# Substitutions in a minibinder against a YbgC/FadM family acyl-CoA thioesterase

A proline set among arginine and lysine side chains marked the binding site on the target, a YbgC/FadM family acyl-CoA thioesterase. With a valine from another loop, it formed a small nonpolar patch in positively charged surroundings. All structures and outcomes here were computed, and none was tested experimentally.

Target sequence: MAYHATYLRWAERARTESLRDMGLPHSLMMERHDSILVVRRIEVEYWRPARLDDALVVETRVIAVKGVTLVLDQRMVQGAVTLAALRVELACVDRHGLRPKRIPEPWRSALSGAPGSTEKGE

Starting binder, 71 residues: SIEKLIEDLLKKFEAIDPDSDNIIEDMDAFFDRFEELLEEAREEDPEEWEEFMEMFEKLDDEFFEKLRKRA

Here is the predicted structure of the unmutated complex.
Amino acid sequence: MAYHATYLRWAERARTESLRDMGLPHSLMMERHDSILVVRRIEVEYWRPARLDDALVVETRVIAVKGVTLVLDQRMVQGAVTLAALRVELACVDRHGLRPKRIPEPWRSALSGAPGSTEKGE
Amino acid sequence: SIEKLIEDLLKKFEAIDPDSDNIIEDMDAFFDRFEELLEEAREEDPEEWEEFMEMFEKLDDEFFEKLRKRA
């Protein structure tokens, strides 16, 4: 099993849970605004291998909320040690995935003011 | 003068090439400029600004569909 695929899966889950914790789940954006956030680009730096027995935490922080683009930093952490760092660029698009759209309110304001979030991995 | 602002913004938006390899960057740049102008308009006439935002949010969904079909 490849560790890099696991990190991407946990990063995605953490992003989903962060929105849900804000009361602004992705499903609501689709329902009310016919909009979705899709990953456009991910940059990953691998610093250290994960220890098999230790809990892993995903820390997520919003770097920028642009018109269409949301930029996040995510870190894979065990204890005080950072294992990997991700820069994730998401684009807001229509429900068909064909056309860029402005990130709607209240997502735009909530994301601009969001504190960092933490989600435990499996 | 918000009507003039709306007209100028729509012209700039329509000039964005929907088939460009840089469509996302072009849209981000447009919205950055759009938000700057909206903040200036909000400070000058908050009531007119609110009316525009209600109209814009309604048109946003339909507006994108119309532009997509133009291509």

The binder's helix 2 made most of the starting interface. Its I23, I24 and M27 covered that proline, target P100, while its D28 hydrogen-bonded to the target backbone from G67 to T69. Binder E25 and E35 paired with target arginines, and helix 3 lay against target R99, K101 and R102. Each trial was built on and compared with the current lead, initially this starting design.

## Trial 1: L10→I and I24→Y

The predicted interaction with the target was essentially unaffected by L10→I and I24→Y, and neither was kept. Binder I24 had rested against target R40, V68 and P100; the longer tyrosine exchanged V68 for A91, apparently an even trade. Position 10, in helix 1, made no lasting target contact with either side chain.

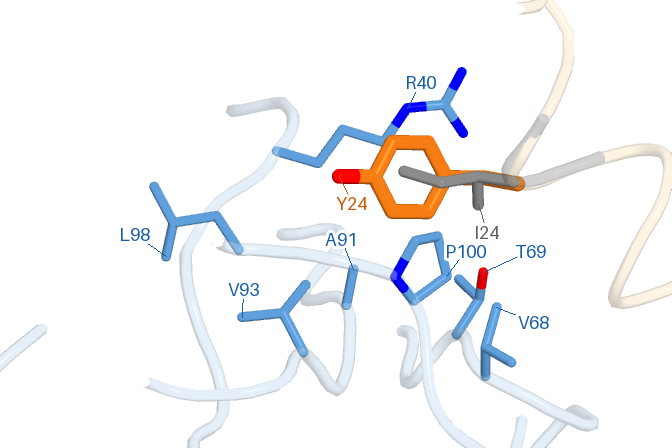
I24→Y near target R40, V68, A91 and P100, with the old side chain gray, the new one orange and target residues blue. These views use one predicted model apiece and draw its polar contacts as dashes; a bond that most other predictions lack is treated as absent in the text.

## Trial 2: D21→P and I24→F

With D21→P and I24→F, the binder was predicted to bind much like the current lead, which stayed in place. Phenylalanine retained the isoleucine's partners and also reached target A91 and V93, so wider nonpolar coverage did not ensure a gain. Binder loop position 21 had no steady partner before or after.

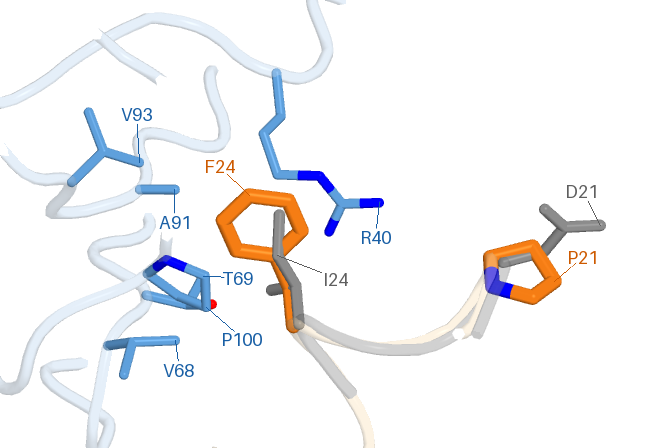
I24→F and D21→P, with target R40, V68, A91, V93 and P100.

## Trial 3: F31→W, F64→E and L67→E

Against the current lead, F31→W, F64→E and L67→E were computed to be about equivalent and were dropped. Tryptophan lay on target G67 and R102, as phenylalanine had. In helix 3, E64 only grazed target H33 and K101, whereas F64 had packed against K101. Binder E67 moved from target R99 to K101 and hydrogen-bonded to the R102 backbone. Binder D60 gained a salt bridge to target R102, while E35 lost its bridge to target R108. Gains and losses may have cancelled.

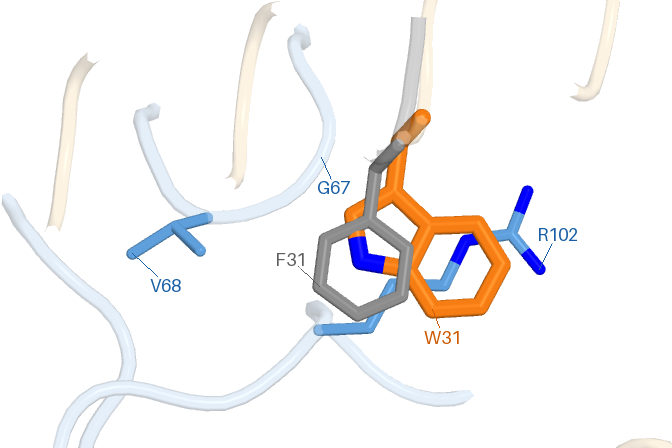
F31→W beside target G67, V68 and R102.

## Trial 4: I24→V, D28→E and E35→D

Carrying I24→V, D28→E and E35→D, the binder formed a weaker predicted interaction than the current lead and was set aside. It could not be placed reliably, so its contacts were unknown. Binder D28 had leaned on target K66 and bonded to the G67, V68 and T69 backbone as well as to T69 itself. Glutamate's extra methylene may have spoiled that geometry, though the other substitutions could have contributed.

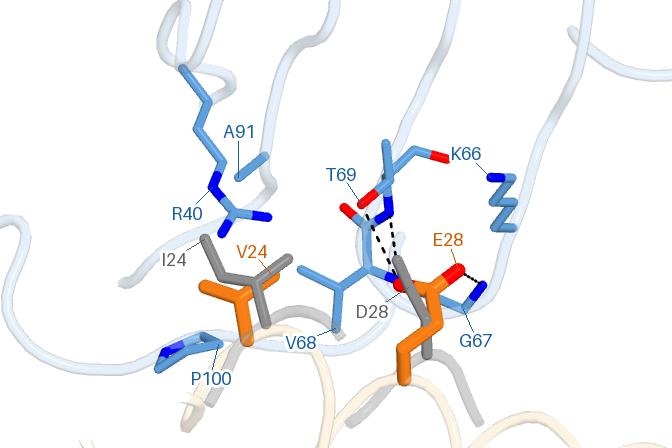
D28→E and I24→V, with target K66 to T69, R40 and P100.

## Trial 5: I24→Y and M27→L

With I24→Y and M27→L, the binder was about unchanged in modelled binding, and the current lead stood. Tyrosine added target A91 to the isoleucine's contacts with R40, V68 and P100. Leucine covered target V68 and P100 as methionine had, preserving the nonpolar character of that spot.

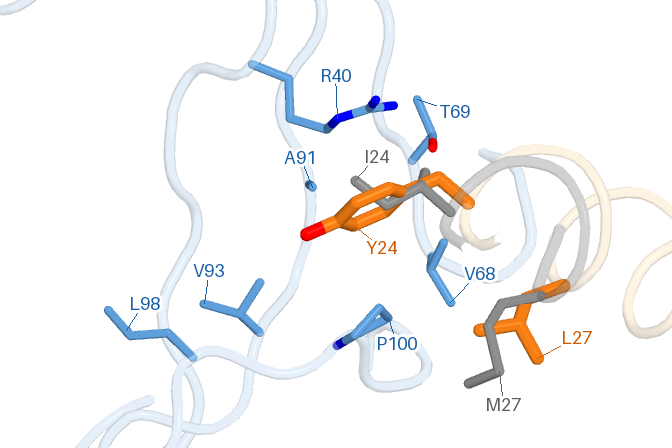
I24→Y and M27→L near target R40, V68, A91 and P100.

## Trial 6: F13→G, E25→A and D61→N

Together, F13→G, E25→A and D61→N weakened predicted binding and were discarded. No dependable arrangement of the complex emerged. Alanine could not supply the salt bridge from binder E25 to target R40. Binder F13 and D61 had lacked steady target contacts, but glycine might have destabilized helix 1, so the cause remained unresolved.

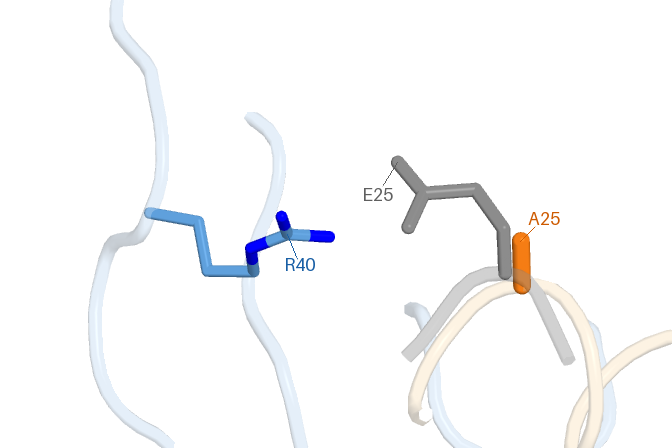
E25→A beside target R40.

## Trial 7: D28→W

The predicted interaction suffered greatly from D28→W alone, and the substitution was rejected. The variant's position on the target was uncertain. Aspartate's compact carboxylate is well suited to accepting hydrogen bonds from a backbone like that of target G67 to T69. A bulky indole cannot do the same and probably did not fit there.

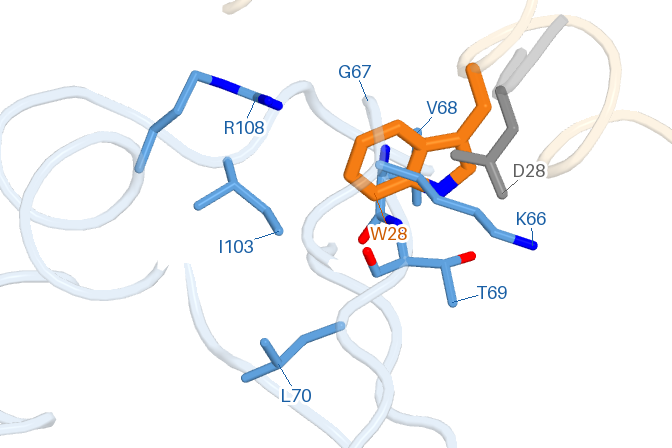
D28→W laid onto the earlier design's pose, with target K66 to L70, I103 and R108.

## Trial 8: R68→F

With R68→F, the binder was expected to bind about as tightly as the current lead, so arginine stayed. Near the end of helix 3, R68 had only brushed target D94, whereas phenylalanine settled against target R99 and P100. The added packing brought no evident benefit.

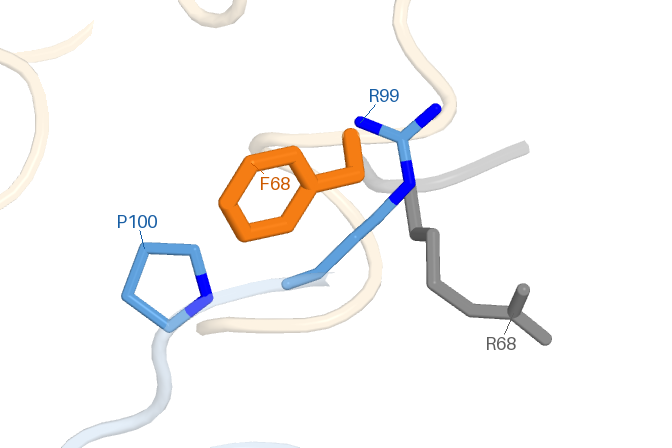
R68→F near target R99 and P100, with the old binder laid onto the new pose.

## Trial 9: D28→Q and R68→L

Against the current lead, D28→Q with R68→L was far weaker in predicted binding and was not retained. The model found no convincing placement. Glutamine is longer than aspartate and uncharged, which plausibly disrupted the bonds to target G67 through T69. Binder position 68 had already tolerated a nonpolar residue, making D28→Q the likelier cause, although the trial did not separate them.

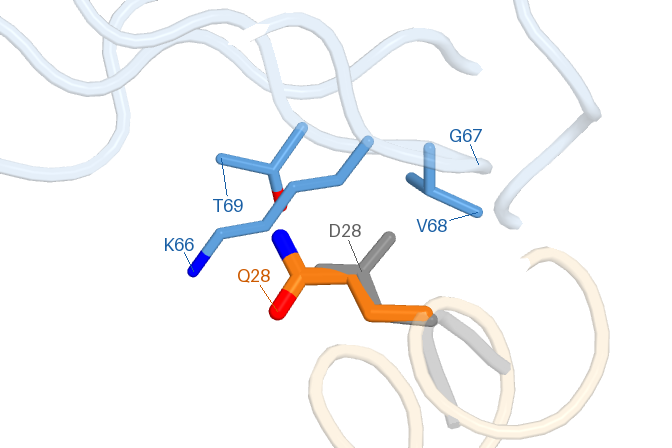
D28→Q laid onto the earlier design's pose, with target K66 to T69.

## Trial 10: E35→D, D60→T and F64→L

Carrying E35→D, D60→T and F64→L, the binder formed a far stronger predicted interaction and became the current lead. The shorter D35 kept the salt bridges to target R102 and R108. Position 60 lost a faint contact with R102, and L64 merely skimmed target R99 and P100, whereas F64 had rested on K101.

The gains appeared elsewhere in helix 3: binder M53 packed against target R102, and binder E57 formed a hydrogen bond to target H33 and a salt bridge to K101. Removing the phenyl ring may have let the helix settle differently, but no substitution could be credited individually.

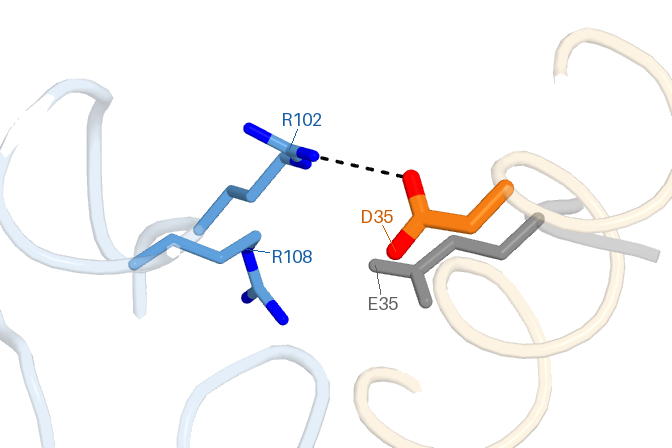
E35→D beside target R102 and R108.

## Trial 11: I24→Y

With I24→Y, the binder was improved in predicted binding, and the substitution was carried forward. In the current lead, isoleucine had touched only target V68 and P100. Tyrosine reached R40, A91 and P100, and an aromatic ring is a good packing partner for arginine. The same substitution had brought no gain in trials 1 and 5, perhaps because isoleucine already reached R40 in the starting design, or because the accompanying substitutions masked it.

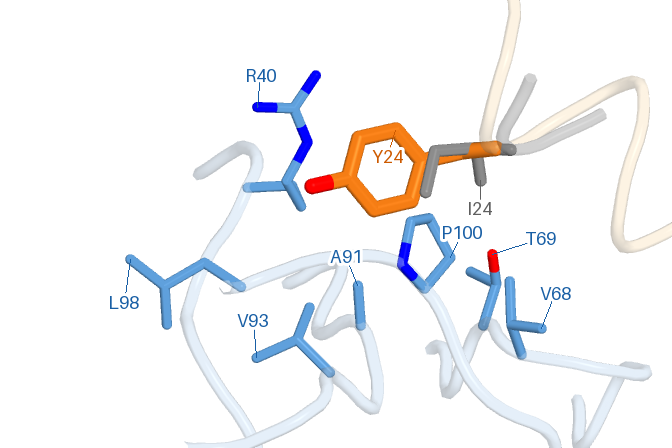
I24→Y among target R40, V68, A91 and P100.

## Trial 12: L64→M

L64→M weakened modelled binding, so leucine was retained. Both side chains lay against target R99, but binder E57 lost its packing against target H33. The longer, more flexible methionine may have shifted helix 3, with the cost appearing two turns away.

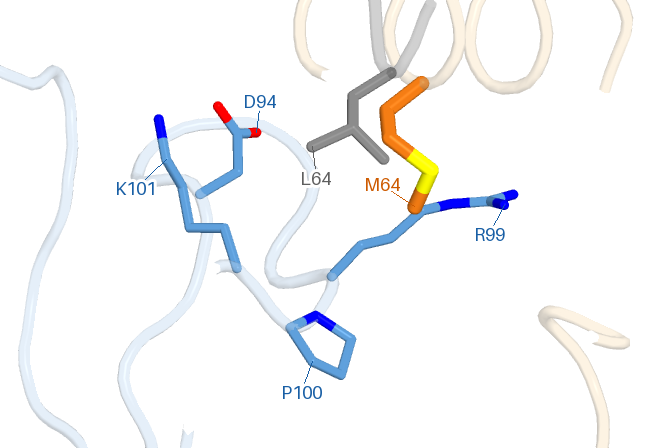
L64→M near target D94, R99, P100 and K101.

## Trial 13: F31→Y and R42→K

The predicted interaction benefited from F31→Y and R42→K, and this variant became the current lead. Tyrosine added a hydroxyl but met the same target residues as phenylalanine: G67, V68 and R102. Farther along helix 2, R42 had formed a salt bridge with target E105, while lysine found no steady partner. These contacts did not explain the gain.

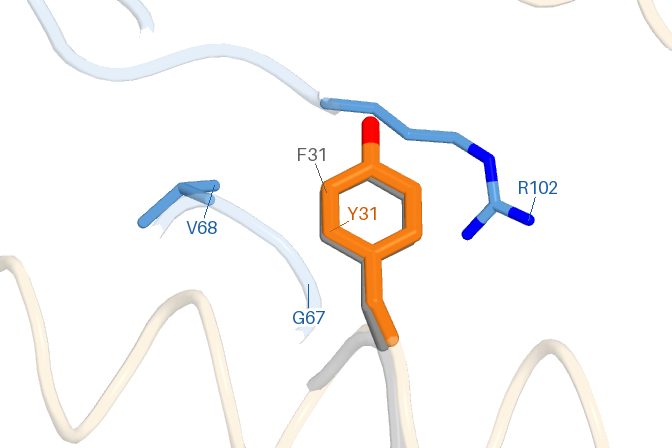
F31→Y beside target G67, V68 and R102.

## Trial 14: M27→L and D35→E

With M27→L and D35→E, the binder was predicted to bind far more loosely, and neither was kept. Locally little changed: leucine still covered target V68 and P100, and glutamate still paired with target R102. However, binder I23 came off P100, and binder E57 lost its bonds to target H33 and K101. Both residues had been present without evident harm in trial 5, so the current lead's arrangement may have been more sensitive to side-chain shape.

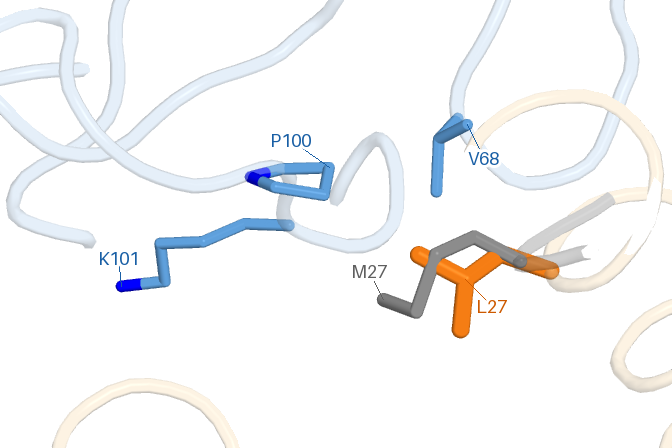
M27→L near target V68, P100 and K101.

## Trial 15: M27→L, A29→D and D61→E

Against the current lead, M27→L, A29→D and D61→E gave far weaker computed binding and were dropped. Leucine again kept methionine's partners, and position 29 stayed out of steady contact. Lengthening binder D61 coincided with the loss of its salt bridge to target K101. Binder M53 also left target R102, and E57 no longer bonded to target H33 or K101. New packing by binder Y24, L67 and R68, on target V68, P100 and R99 respectively, apparently could not compensate.

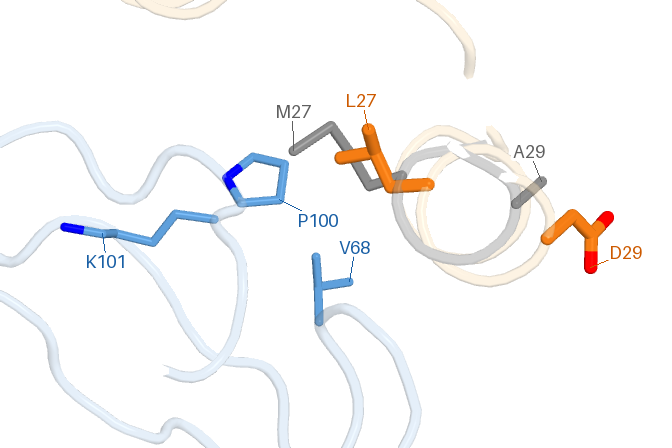
M27→L and A29→D, with target V68, P100 and K101.

## Trial 16: I23→V, T60→E and F63→K

Carrying I23→V, T60→E and F63→K, the binder formed a much weaker predicted interaction and was set aside. Valine still reached target P100, and positions 60 and 63 had no stable target contacts in either design. Binder Y24 gained target V68 and binder R68 gained target D94, but the M53 packing and the E57 bonds disappeared again. The new charges may have disturbed how helix 3 sat within the binder.

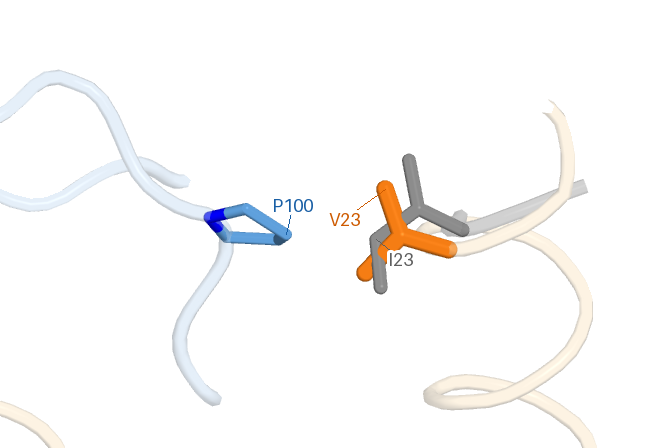
I23→V beside target P100.

## Trial 17: I23→M, E57→D and L67→M

With I23→M, E57→D and L67→M, the binder was severely impaired in predicted binding, and the current lead stood. No trustworthy binding geometry was obtained. Aspartate may have been too short to reach target H33 and K101 as E57 had, although the methionines could also have upset packing on target P100 and R99.

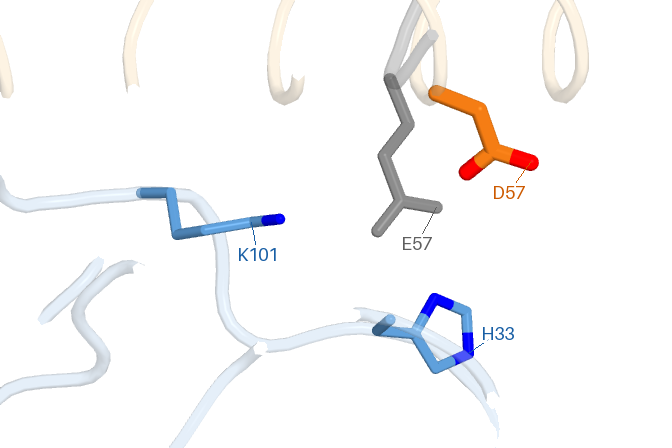
E57→D laid onto the earlier design's pose, with target H33 and K101.

## Trial 18: E25→D, D28→Y and D35→K

E25→D, D28→Y and D35→K greatly weakened predicted binding and were rejected. The binder's placement was too uncertain to read contacts from. The substitutions shortened the acid paired with target R40, put a large ring where aspartate had bonded to target G67 through T69, and reversed the charge facing target R102. Any of these could have hurt.

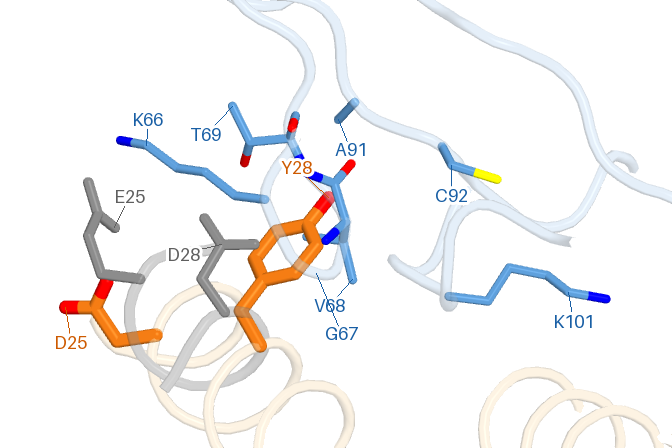
D28→Y and E25→D laid onto the earlier design's pose, with target K66 to T69, A91 and K101.

## The final design

The best design came from trial 13 and was predicted to bind far better than the start, with a confidently modelled interface. It carried I24→Y, F31→Y, E35→D, R42→K, D60→T and F64→L.

Final sequence: SIEKLIEDLLKKFEAIDPDSDNIYEDMDAFYDRFDELLEEAKEEDPEEWEEFMEMFEKLTDEFLEKLRKRA

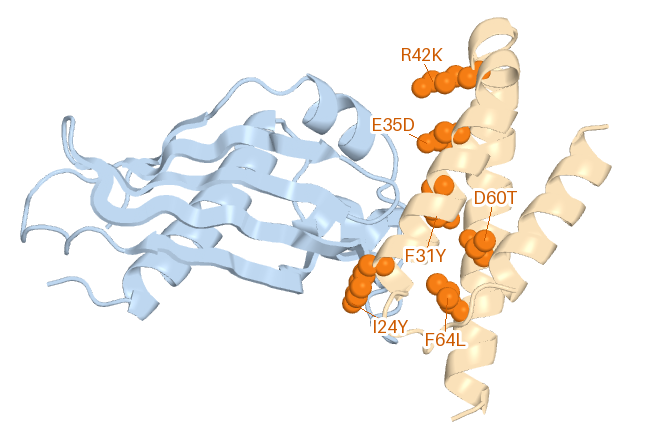
The final complex, with the target pale blue, the binder pale orange and side chains that differ from the start as orange spheres.

## What the target wanted from a binder

The predictions favored aspartate at binder position 28, bonded to the target backbone from G67 to T69. They favored nonpolar cover of target P100 and V68 by binder I23 and M27, with Y24 extending toward target R40 and an aromatic ring at 31 against target G67 and R102. Around that patch, acids met the target's basic residues: binder E25 with R40, D35 with R102, and E57 and D61 with K101. Binder M53, L64 and L67 added packing against target R102 and R99.

The predictions argued against replacing binder D28, since every variant that did so fared worse, though only tryptophan was tested alone. Methionine at 64 was also disfavored, and leucine at 27 was suspect in the improved binder but never isolated. Even conservative or non-contacting substitutions were best avoided when they came with the loss of binder E57's hold on target H33 and K101.